# A nanobody against a DUF2622 domain-containing protein

A phenylalanine on a helix lies at the middle of the binding site on this DUF2622 domain-containing protein from Burkholderiaceae. Around it are other nonpolar side chains, a polar fringe and a loop carrying two arginines.

Target sequence: MESFLVRVELHGAADDDYEALHVQMAVFGFWRTITDTKGVTYELPPATYWGQSQYGTSRVVDFAHAACSIVGRRASIVASLTADTWFNGLKRV

Starting nanobody sequence: QVQLVESGGGLVQPGGSLRLSCAASGFTFSSFLMNWYRQVPGQGLEWVTSIFPDGFPNYADSVKGRFTVSRDNPKSTVSLQMNSLKPEDTGVYYCMAVRLDPRGEKHWGQGTQVTVSS

The two are predicted to dock like this:
């Protein structure tokens, strides 16, 4: 199990499209939140997702692409395998 | 003339097995993500599984280890092997195709009833 950060930009999208994307990404195991080592959960920046997968970054992009296709929008997608993740300025949820 | 036709539904006892099939026509099957959804009584549509053009599957947690999705691109079919069925698996199962492209063309089948009851 490896951790991944995924950023998605839907092209020509409204807020409803991003809500649908968040639902489908969560179905694939990618969440709008990140939890620190003390168990505190924070909201990620817009259209940024955190998740774990046993598959490589190319397959993680395939999952995000499928989610975007289900929403019905063209998208720009980046996924990175993470070794260490730090953040600042995130809203606590 | 796009068609998705599901078959293989029926009545089965808890712990039993069923194999659903979805026959596709009227589009380039190998370019589509194929999906199974189910309508459970009293709930909305629930995603069950997806299978990519290269045969890579993805499953809902509730069915992992019990259901196996497969596709035969030359025959334009997708199948769902359902083992260890539970009453909560009862519902209408729909095949759905979505094209993996900028605009995501979608097609739905008419559904096949699966009933798990003693």
């Amino acid at each position: 199990m490896e951790s991944f950060l995924v950023r998605v930009e839907l092209h020509g999208a409204a807020d409803d499209d991003y809500e649908a994307l968040h639902v489908q990404m969560a179905v694939f195991g990618f969440w709008r939140t990140i939890t620190d080592t003390k168990g505190v959960t924070y909201e990620l920046p817009p259209a940024t997702y955190w998740g774990q997968s046993q598959y490589g970054t190319s397959r993680v992009v395939d999952f995000a692409h499928a989610a975007c296709s289900i929403v019905g929008r063209r998208a720009s997608i980046v996924a990175s395998l993470t070794a260490d993740t730090w953040f600042n300025g995130l809203k606590r949820v | 003339q796009v068609q998705l036709v599901e078959s293989g539904g029926g009545l089965v006892q808890p712990g039993g097995s069923l194999r659903l099939s979805c026959a596709a026509s009227g589009f380039t099957f190998s370019s589509f993500l194929m999906n199974w959804y189910r309508q459970v009584p009293g709930q909305g549509l629930e995603w069950v599984t997806s299978i990519f053009p290269d045969g890579f599957p993805n499953y809902a947690d509730s069915v992992k280890g019990r259901f196996t999705v497969s596709r035969d691109n030359p025959k334009s079919t997708v199948s769902l092997q359902m083992n260890s069925l539970k009453p909560e698996d009862t519902g209408v199962y729909y095949c759905m195709a979505v094209r993996l492209d900028p605009r995501g063309e979608k097609h739905w089948g008419q559904g096949t009833q699966v009933t798990v009851s003693s």

All structures and binding effects here are computed, and experiments would be needed to confirm them. Numbering is sequential along each chain and follows no antibody scheme.

That central residue is the target's Phe63, which the nanobody meets with CDR2. CDR3 lies along the target from Ala66 to Arg74, while framework Trp47 rests on the target's Val27 and Phe28. Each design mutates the current lead, initially the starting nanobody, and is compared with it.

## Serine in place of Asp101

Asp101 in CDR3 only grazes the target's His65 and Ser69. What does a small, neutral serine do here?

Result: The mutation is predicted to be harmless but brings no gain, so it is not kept. Ser101 makes a backbone hydrogen bond with the target's Ser69, and the lost charge seems to matter little.

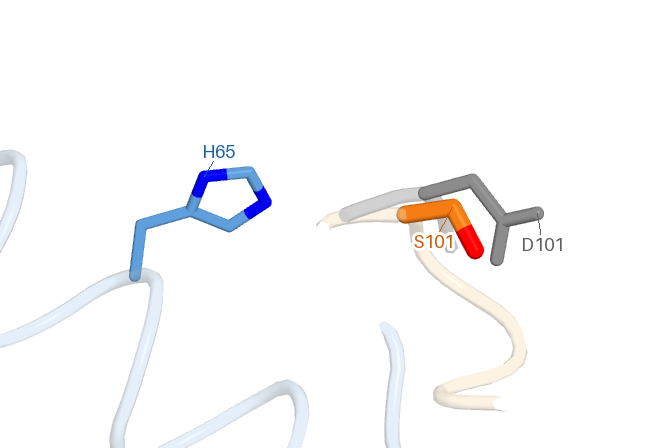
Serine in place of Asp101 near the target's His65, with the old side chain gray, the new one orange and target residues blue. These views use one predicted model apiece and draw its polar contacts as dashes; the discussion ignores those that don't recur across predictions.

## Tryptophan in place of Phe52

Phe52 in CDR2 sits against the target's Asp62, Phe63 and Ala66. How does a larger ring system fare?

Result: The design ranks far worse, and no reliable complex emerges. The bulkier indole may fit poorly among the neighbors it has in this design.

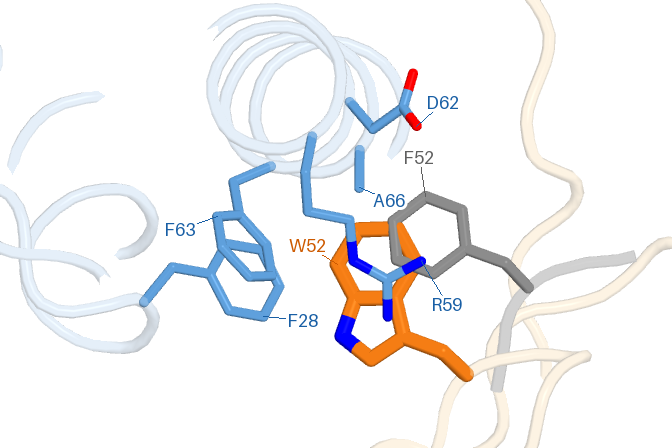
Tryptophan in place of Phe52, with the target's Phe28, Arg59, Asp62, Phe63 and Ala66.

## Mutations at Ser30, Ser31, Leu33 and Pro102

CDR1 receives glycine in place of Ser30, leucine in place of Ser31 and isoleucine in place of Leu33; CDR3 receives aspartate in place of Pro102. Neither serine has a stable contact, Leu33 brushes the target's Ala66 and Ile70, and Pro102 leans on its Arg74. What follows?

Result: Predicted affinity decreases sharply. The binding position becomes uncertain, and no single mutation can be blamed.

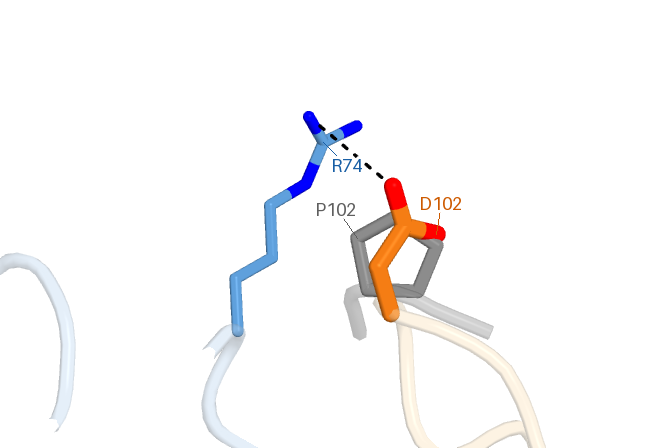
Aspartate in place of Pro102, with the target's Arg74.

## Mutations at Phe52, Phe56, Pro102 and Arg103

This design has tyrosine in place of Phe52, glycine in place of Phe56, and glutamate in place of both Pro102 and Arg103. The two CDR2 rings share the target's Phe63, with Phe56 also covering its Tyr55 and Arg59. In CDR3, Pro102 meets the target's Arg74 and Arg103 skims its Gly72. How does the combination rank?

Result: It is strongly disfavored by the calculation and has no dependable placement. Losing the ring at 56 is a plausible cause, though it is not isolated.

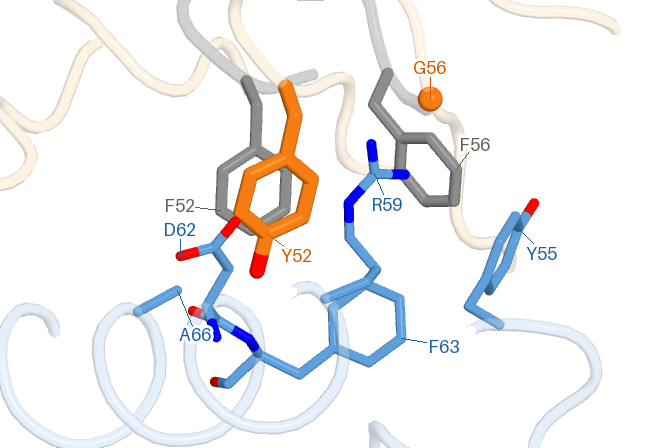
Tyrosine in place of Phe52 and glycine in place of Phe56, with the target's Tyr55, Arg59, Asp62, Phe63 and Ala66.

## Glutamate in place of Asp54

Asp54 in CDR2 forms a salt bridge with the target's Arg59. What happens with the same charge on a longer side chain?

Result: The design is a poorer predicted binder, and its docking is uncertain. The extra methylene probably carries the carboxylate beyond its best position.

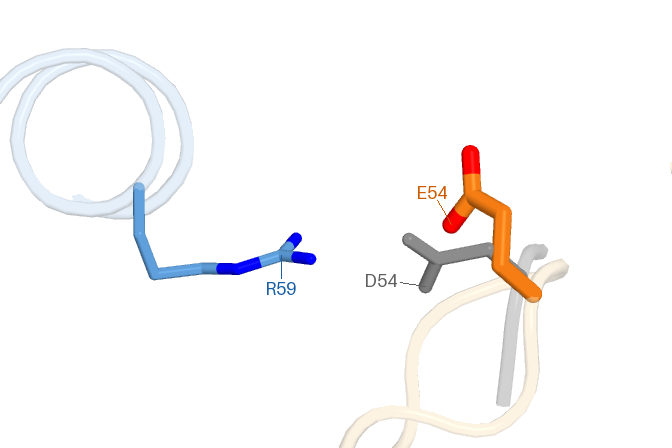
Glutamate in place of Asp54, with the target's Arg59.

## Mutations at Phe56, Leu100, Asp101 and Gly104

Tyrosine in place of Phe56 alters the ring lying on the target's Tyr55, Arg59 and Phe63. CDR3 takes isoleucine in place of Leu100, which contacts the target's Ala66, plus histidine in place of Asp101 and alanine in place of Gly104, both lightly touching its Ser69. What is their joint effect?

Result: The set is predicted to be very harmful. With no trustworthy complex to inspect, the cause stays open, although three mutations look conservative.

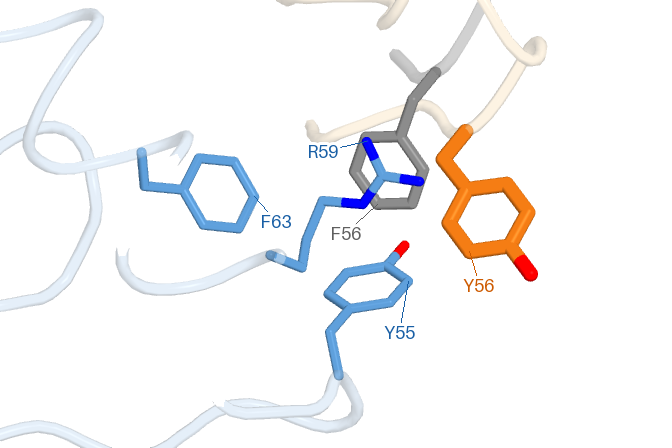
Tyrosine in place of Phe56, with the target's Tyr55, Arg59 and Phe63.

## Mutations at Ser31, Leu33, Pro57 and Asn58

CDR1 gets asparagine in place of Ser31 and methionine in place of Leu33; CDR2 gets lysine in place of Pro57 and leucine in place of Asn58. Ser31 and Pro57 lack lasting contacts, Leu33 grazes the target's Ala66 and Ile70, and Asn58 meets its Phe28. Where does this design land?

Result: It ranks about level with the current lead, which stays. Met33 settles onto the target's Ala66 and Ile70, and Leu58 reaches both Phe28 and Phe63, while Asn31 and Lys57 stay out of steady contact. Gains and losses may be canceling.

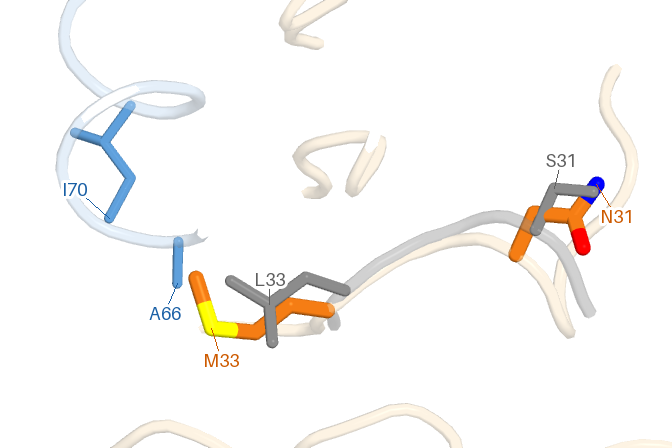
Methionine in place of Leu33 and asparagine in place of Ser31, with the target's Ala66 and Ile70.

## Valine in place of Leu33

Leu33 in CDR1 only just reaches the target's Ala66 and Ile70. Does its shape matter?

Result: Predicted affinity decreases greatly, and the complex is no longer well defined. So light a contact hardly explains this. Valine, like the isoleucine tried earlier, branches next to the backbone, which may suit this spot less than leucine or methionine does.

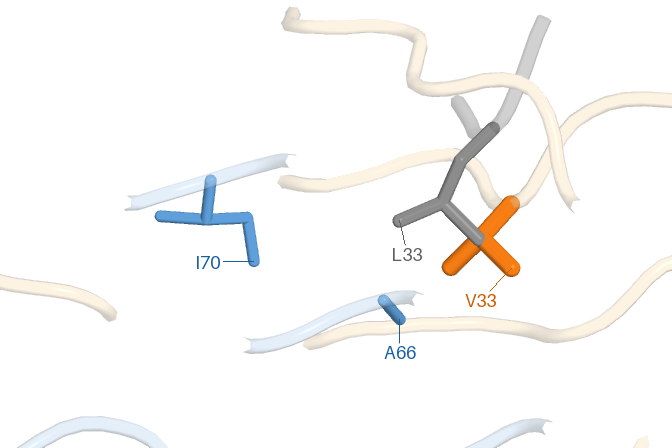
Valine in place of Leu33, with the target's Ala66 and Ile70.

## Methionine in place of Phe56

Phe56 in CDR2 spans the target's Tyr55, Arg59 and Phe63. How does a flexible nonpolar chain compare?

Result: The calculation disfavors it. Met56 keeps the target's Tyr55 and Phe63 but loses Arg59, suggesting that a phenyl ring matches this surface more closely.

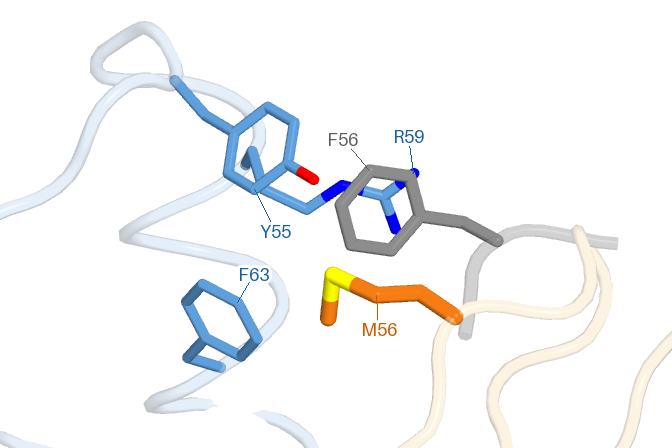
Methionine in place of Phe56, with the target's Tyr55, Arg59 and Phe63.

## Leucine in place of Asn58

Asn58 in CDR2 sets a polar amide against the target's Phe28. What does leucine do on its own?

Result: Predicted affinity increases, and this design becomes the current lead. Leu58 touches both Phe28 and Phe63 of the target, whose rings probably prefer hydrocarbon to an amide that must shed water. Its three earlier companions evidently offset this benefit as a group.

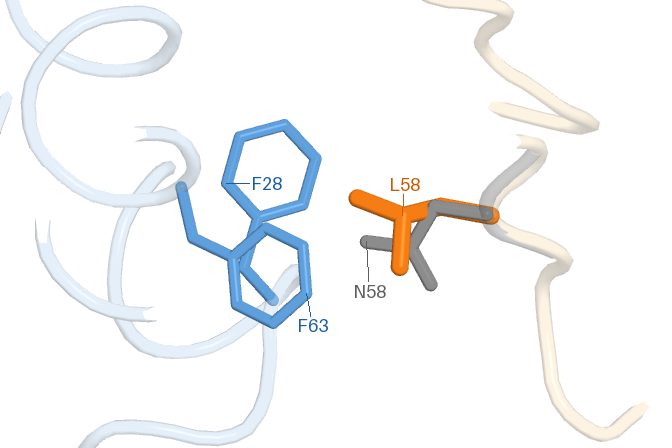
Leucine in place of Asn58, with the target's Phe28 and Phe63.

## Tryptophan in place of Phe56

With Leu58 nearby, Phe56 still covers the target's Tyr55, Arg59 and Phe63. What comes of enlarging its ring?

Result: The design ranks worse. Trp56 keeps all three partners, and the nanobody's Lys106 regains packing against the target's Ile70, so the contacts do not explain the loss. The position may simply fit phenylalanine's size and shape best.

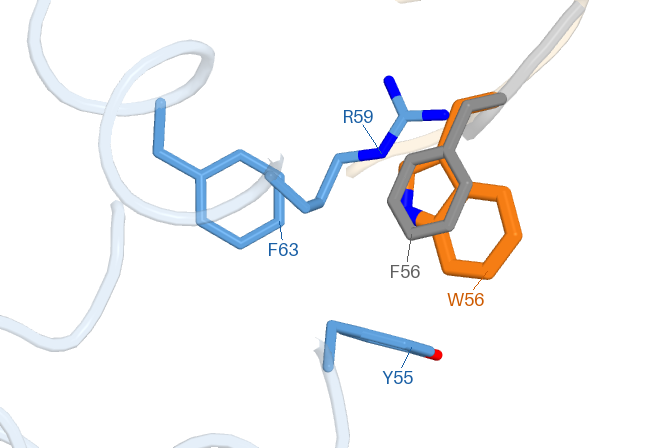
Tryptophan in place of Phe56, with the target's Tyr55, Arg59 and Phe63.

## Mutations at Asn35, Phe56, Gly104 and Lys106

Tryptophan in place of Phe56 now comes with methionine in place of Asn35 in CDR1, and glutamine in place of Gly104 and phenylalanine in place of Lys106 in CDR3. Asn35 and Gly104 skim the target's Ile70 and Ser69, respectively, while Lys106 hydrogen-bonds to the Ile70 backbone. How do four larger side chains fare?

Result: This is a much poorer predicted binder, with no settled binding position. Trp56 is already disfavored alone, and phenylalanine cannot supply lysine's hydrogen bond, but the blame cannot be divided.

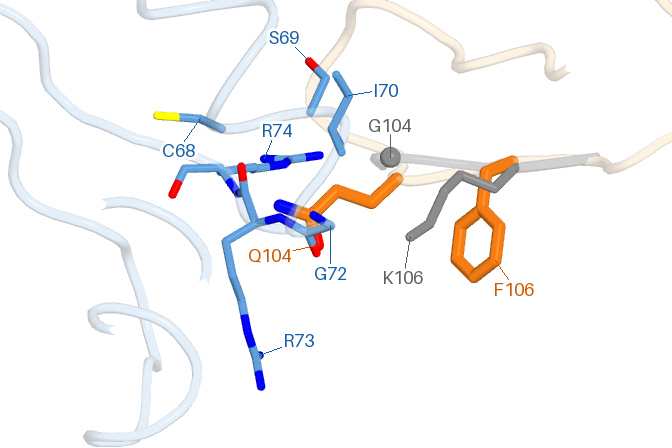
Glutamine in place of Gly104 and phenylalanine in place of Lys106, laid onto the earlier design's pose beside the target's Cys68, Ser69, Ile70, Gly72, Arg73 and Arg74.

## Valine in place of Lys106

Lys106 in CDR3 donates a hydrogen bond to the backbone of the target's Ile70. What changes with a short, nonpolar residue?

Result: The mutation is predicted to be severely harmful. Val106 loses the bond and merely brushes the target's Ser69. Lysine's reach and charged tip likely suit the end of this helix, where backbone carbonyls tend to be exposed.

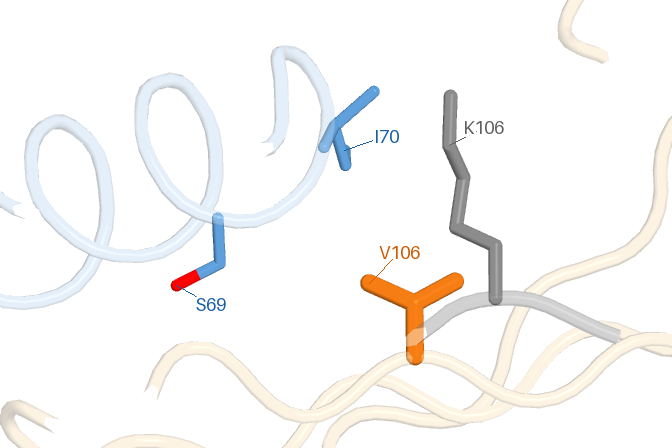
Valine in place of Lys106, with the target's Ser69 and Ile70.

## Proline in place of Leu100

In the current lead, Leu100 of CDR3 rests on the target's Ala66 and makes a backbone hydrogen bond with its His65. What does a rigid proline do?

Result: It ranks far worse, leaving the docking unresolved. Proline lacks a backbone NH and restricts the loop's shape, so it may disrupt both contacts.

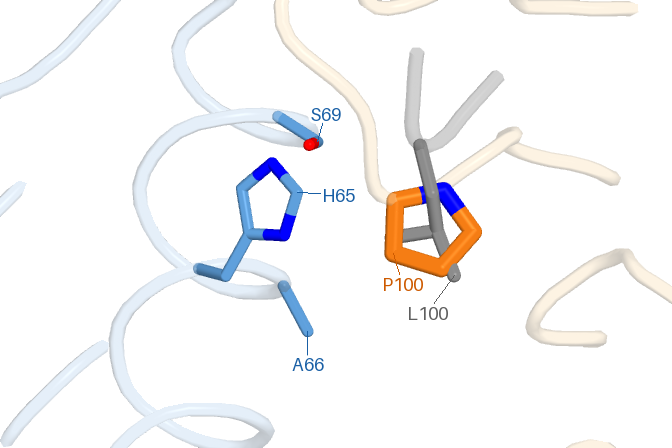
Proline in place of Leu100, with the target's His65, Ala66 and Ser69.

## Tryptophan in place of Phe52, with Leu58 present

Phe52 still contacts the target's Asp62, Phe63 and Ala66. How does tryptophan fare in this background?

Result: The mutation is favored by the calculation and joins Leu58 in the current lead. Trp52 trades the target's Asp62 for Phe28 while keeping Phe63 and Ala66. Only position 58 differs from the earlier, strongly disfavored tryptophan design, so leucine may give the indole a nonpolar neighbor that helps it settle.

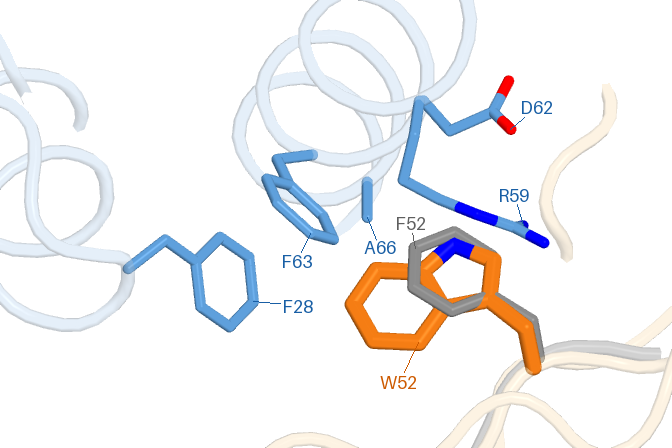
Tryptophan in place of Phe52, with the target's Phe28, Arg59, Asp62, Phe63 and Ala66.

## Asparagine in place of Arg99

Arg99 in CDR3 makes only glancing contact with the target's Ser69. Does its charge count?

Result: Predicted affinity is essentially unchanged, and the current lead stays. Asn99 touches the target's Ser69 just as lightly, as suits a peripheral position. The nanobody's Trp52 loses contact with the target's Phe28 at no evident cost.

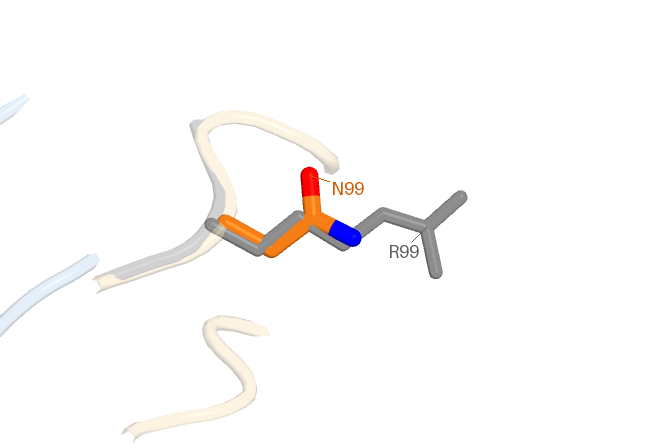
Asparagine in place of Arg99, with no target residue close enough to be drawn.

## Mutations at Phe32, Arg99, Pro102 and Glu105

Tyrosine in place of Phe32 in CDR1 accompanies three CDR3 mutations: asparagine in place of Arg99, aspartate in place of Pro102 and threonine in place of Glu105. Phe32 and Glu105 have no consistent partners, Arg99 grazes the target's Ser69, and Pro102 lies on its Arg74. What do they do together?

Result: The set is predicted to be helpful, and all four are kept. Tyr32 and Thr105 remain without steady contacts, Asn99 still grazes the target's Ser69, and Asp102 only brushes its Arg74. The nanobody's unchanged Arg103, however, gains a backbone-to-backbone hydrogen bond with the target's Arg73. CDR3 may have shifted into a closer fit, but no single mutation earns the credit.

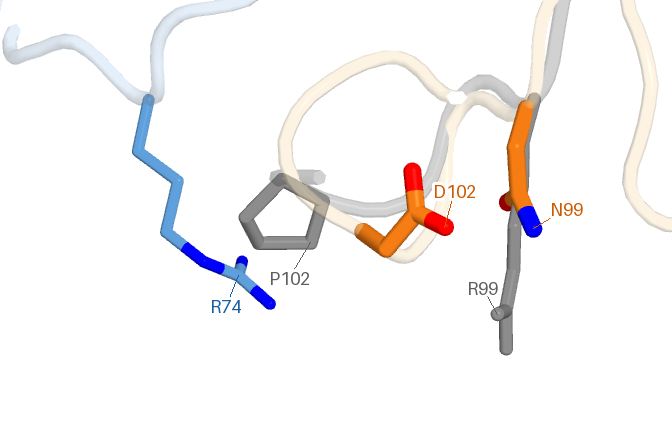
Aspartate in place of Pro102 and asparagine in place of Arg99, with the target's Arg74.

## What this target wants from a binder

The best design carries Tyr32, Trp52, Leu58, Asn99, Asp102 and Thr105. It is a far better predicted binder than the start, with a confidently modelled interface.

Final nanobody sequence: QVQLVESGGGLVQPGGSLRLSCAASGFTFSSYLMNWYRQVPGQGLEWVTSIWPDGFPLYADSVKGRFTVSRDNPKSTVSLQMNSLKPEDTGVYYCMAVNLDDRGTKHWGQGTQVTVSS

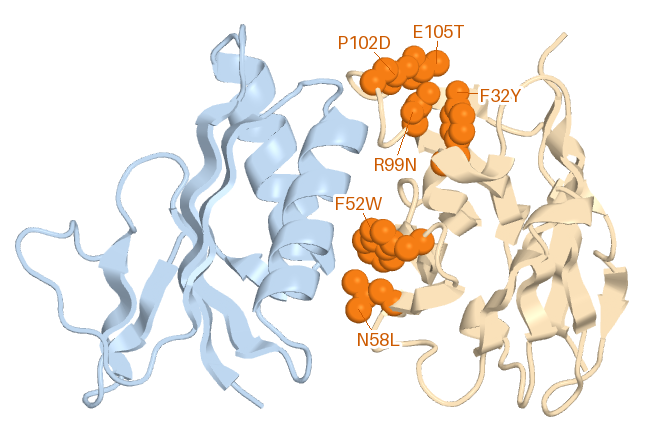
The whole final complex, with the target pale blue, the nanobody pale orange and the side chains that differ from the start as orange spheres.

The predictions favor nonpolar cover over the target's Phe28 and Phe63. On the nanobody, that means leucine at 58, phenylalanine at 56, and tryptophan at 52 provided Leu58 is present. Framework Trp47, never varied, extends this cover to the target's Val27. At the edge, short Asp54 is preferred for the salt bridge to the target's Arg59.

In CDR3, the favored arrangement puts nonpolar Val98 on the target's Ser69 and Ile70, and Leu100 on its Ala66. Hydrogen bonds run from the Leu100 backbone to the target's His65, from the Arg103 backbone to its Arg73, and from Lys106 to its Ile70 backbone. Nanobody positions 99 and 101 each tolerate a small, neutral polar residue.

The calculations argue against valine at 33 or 106, glutamate at 54, methionine or tryptophan at 56, and proline at 100. They also favor judging each side chain together with its neighbors, since one substitution at 58 reverses the predicted effect of tryptophan at 52.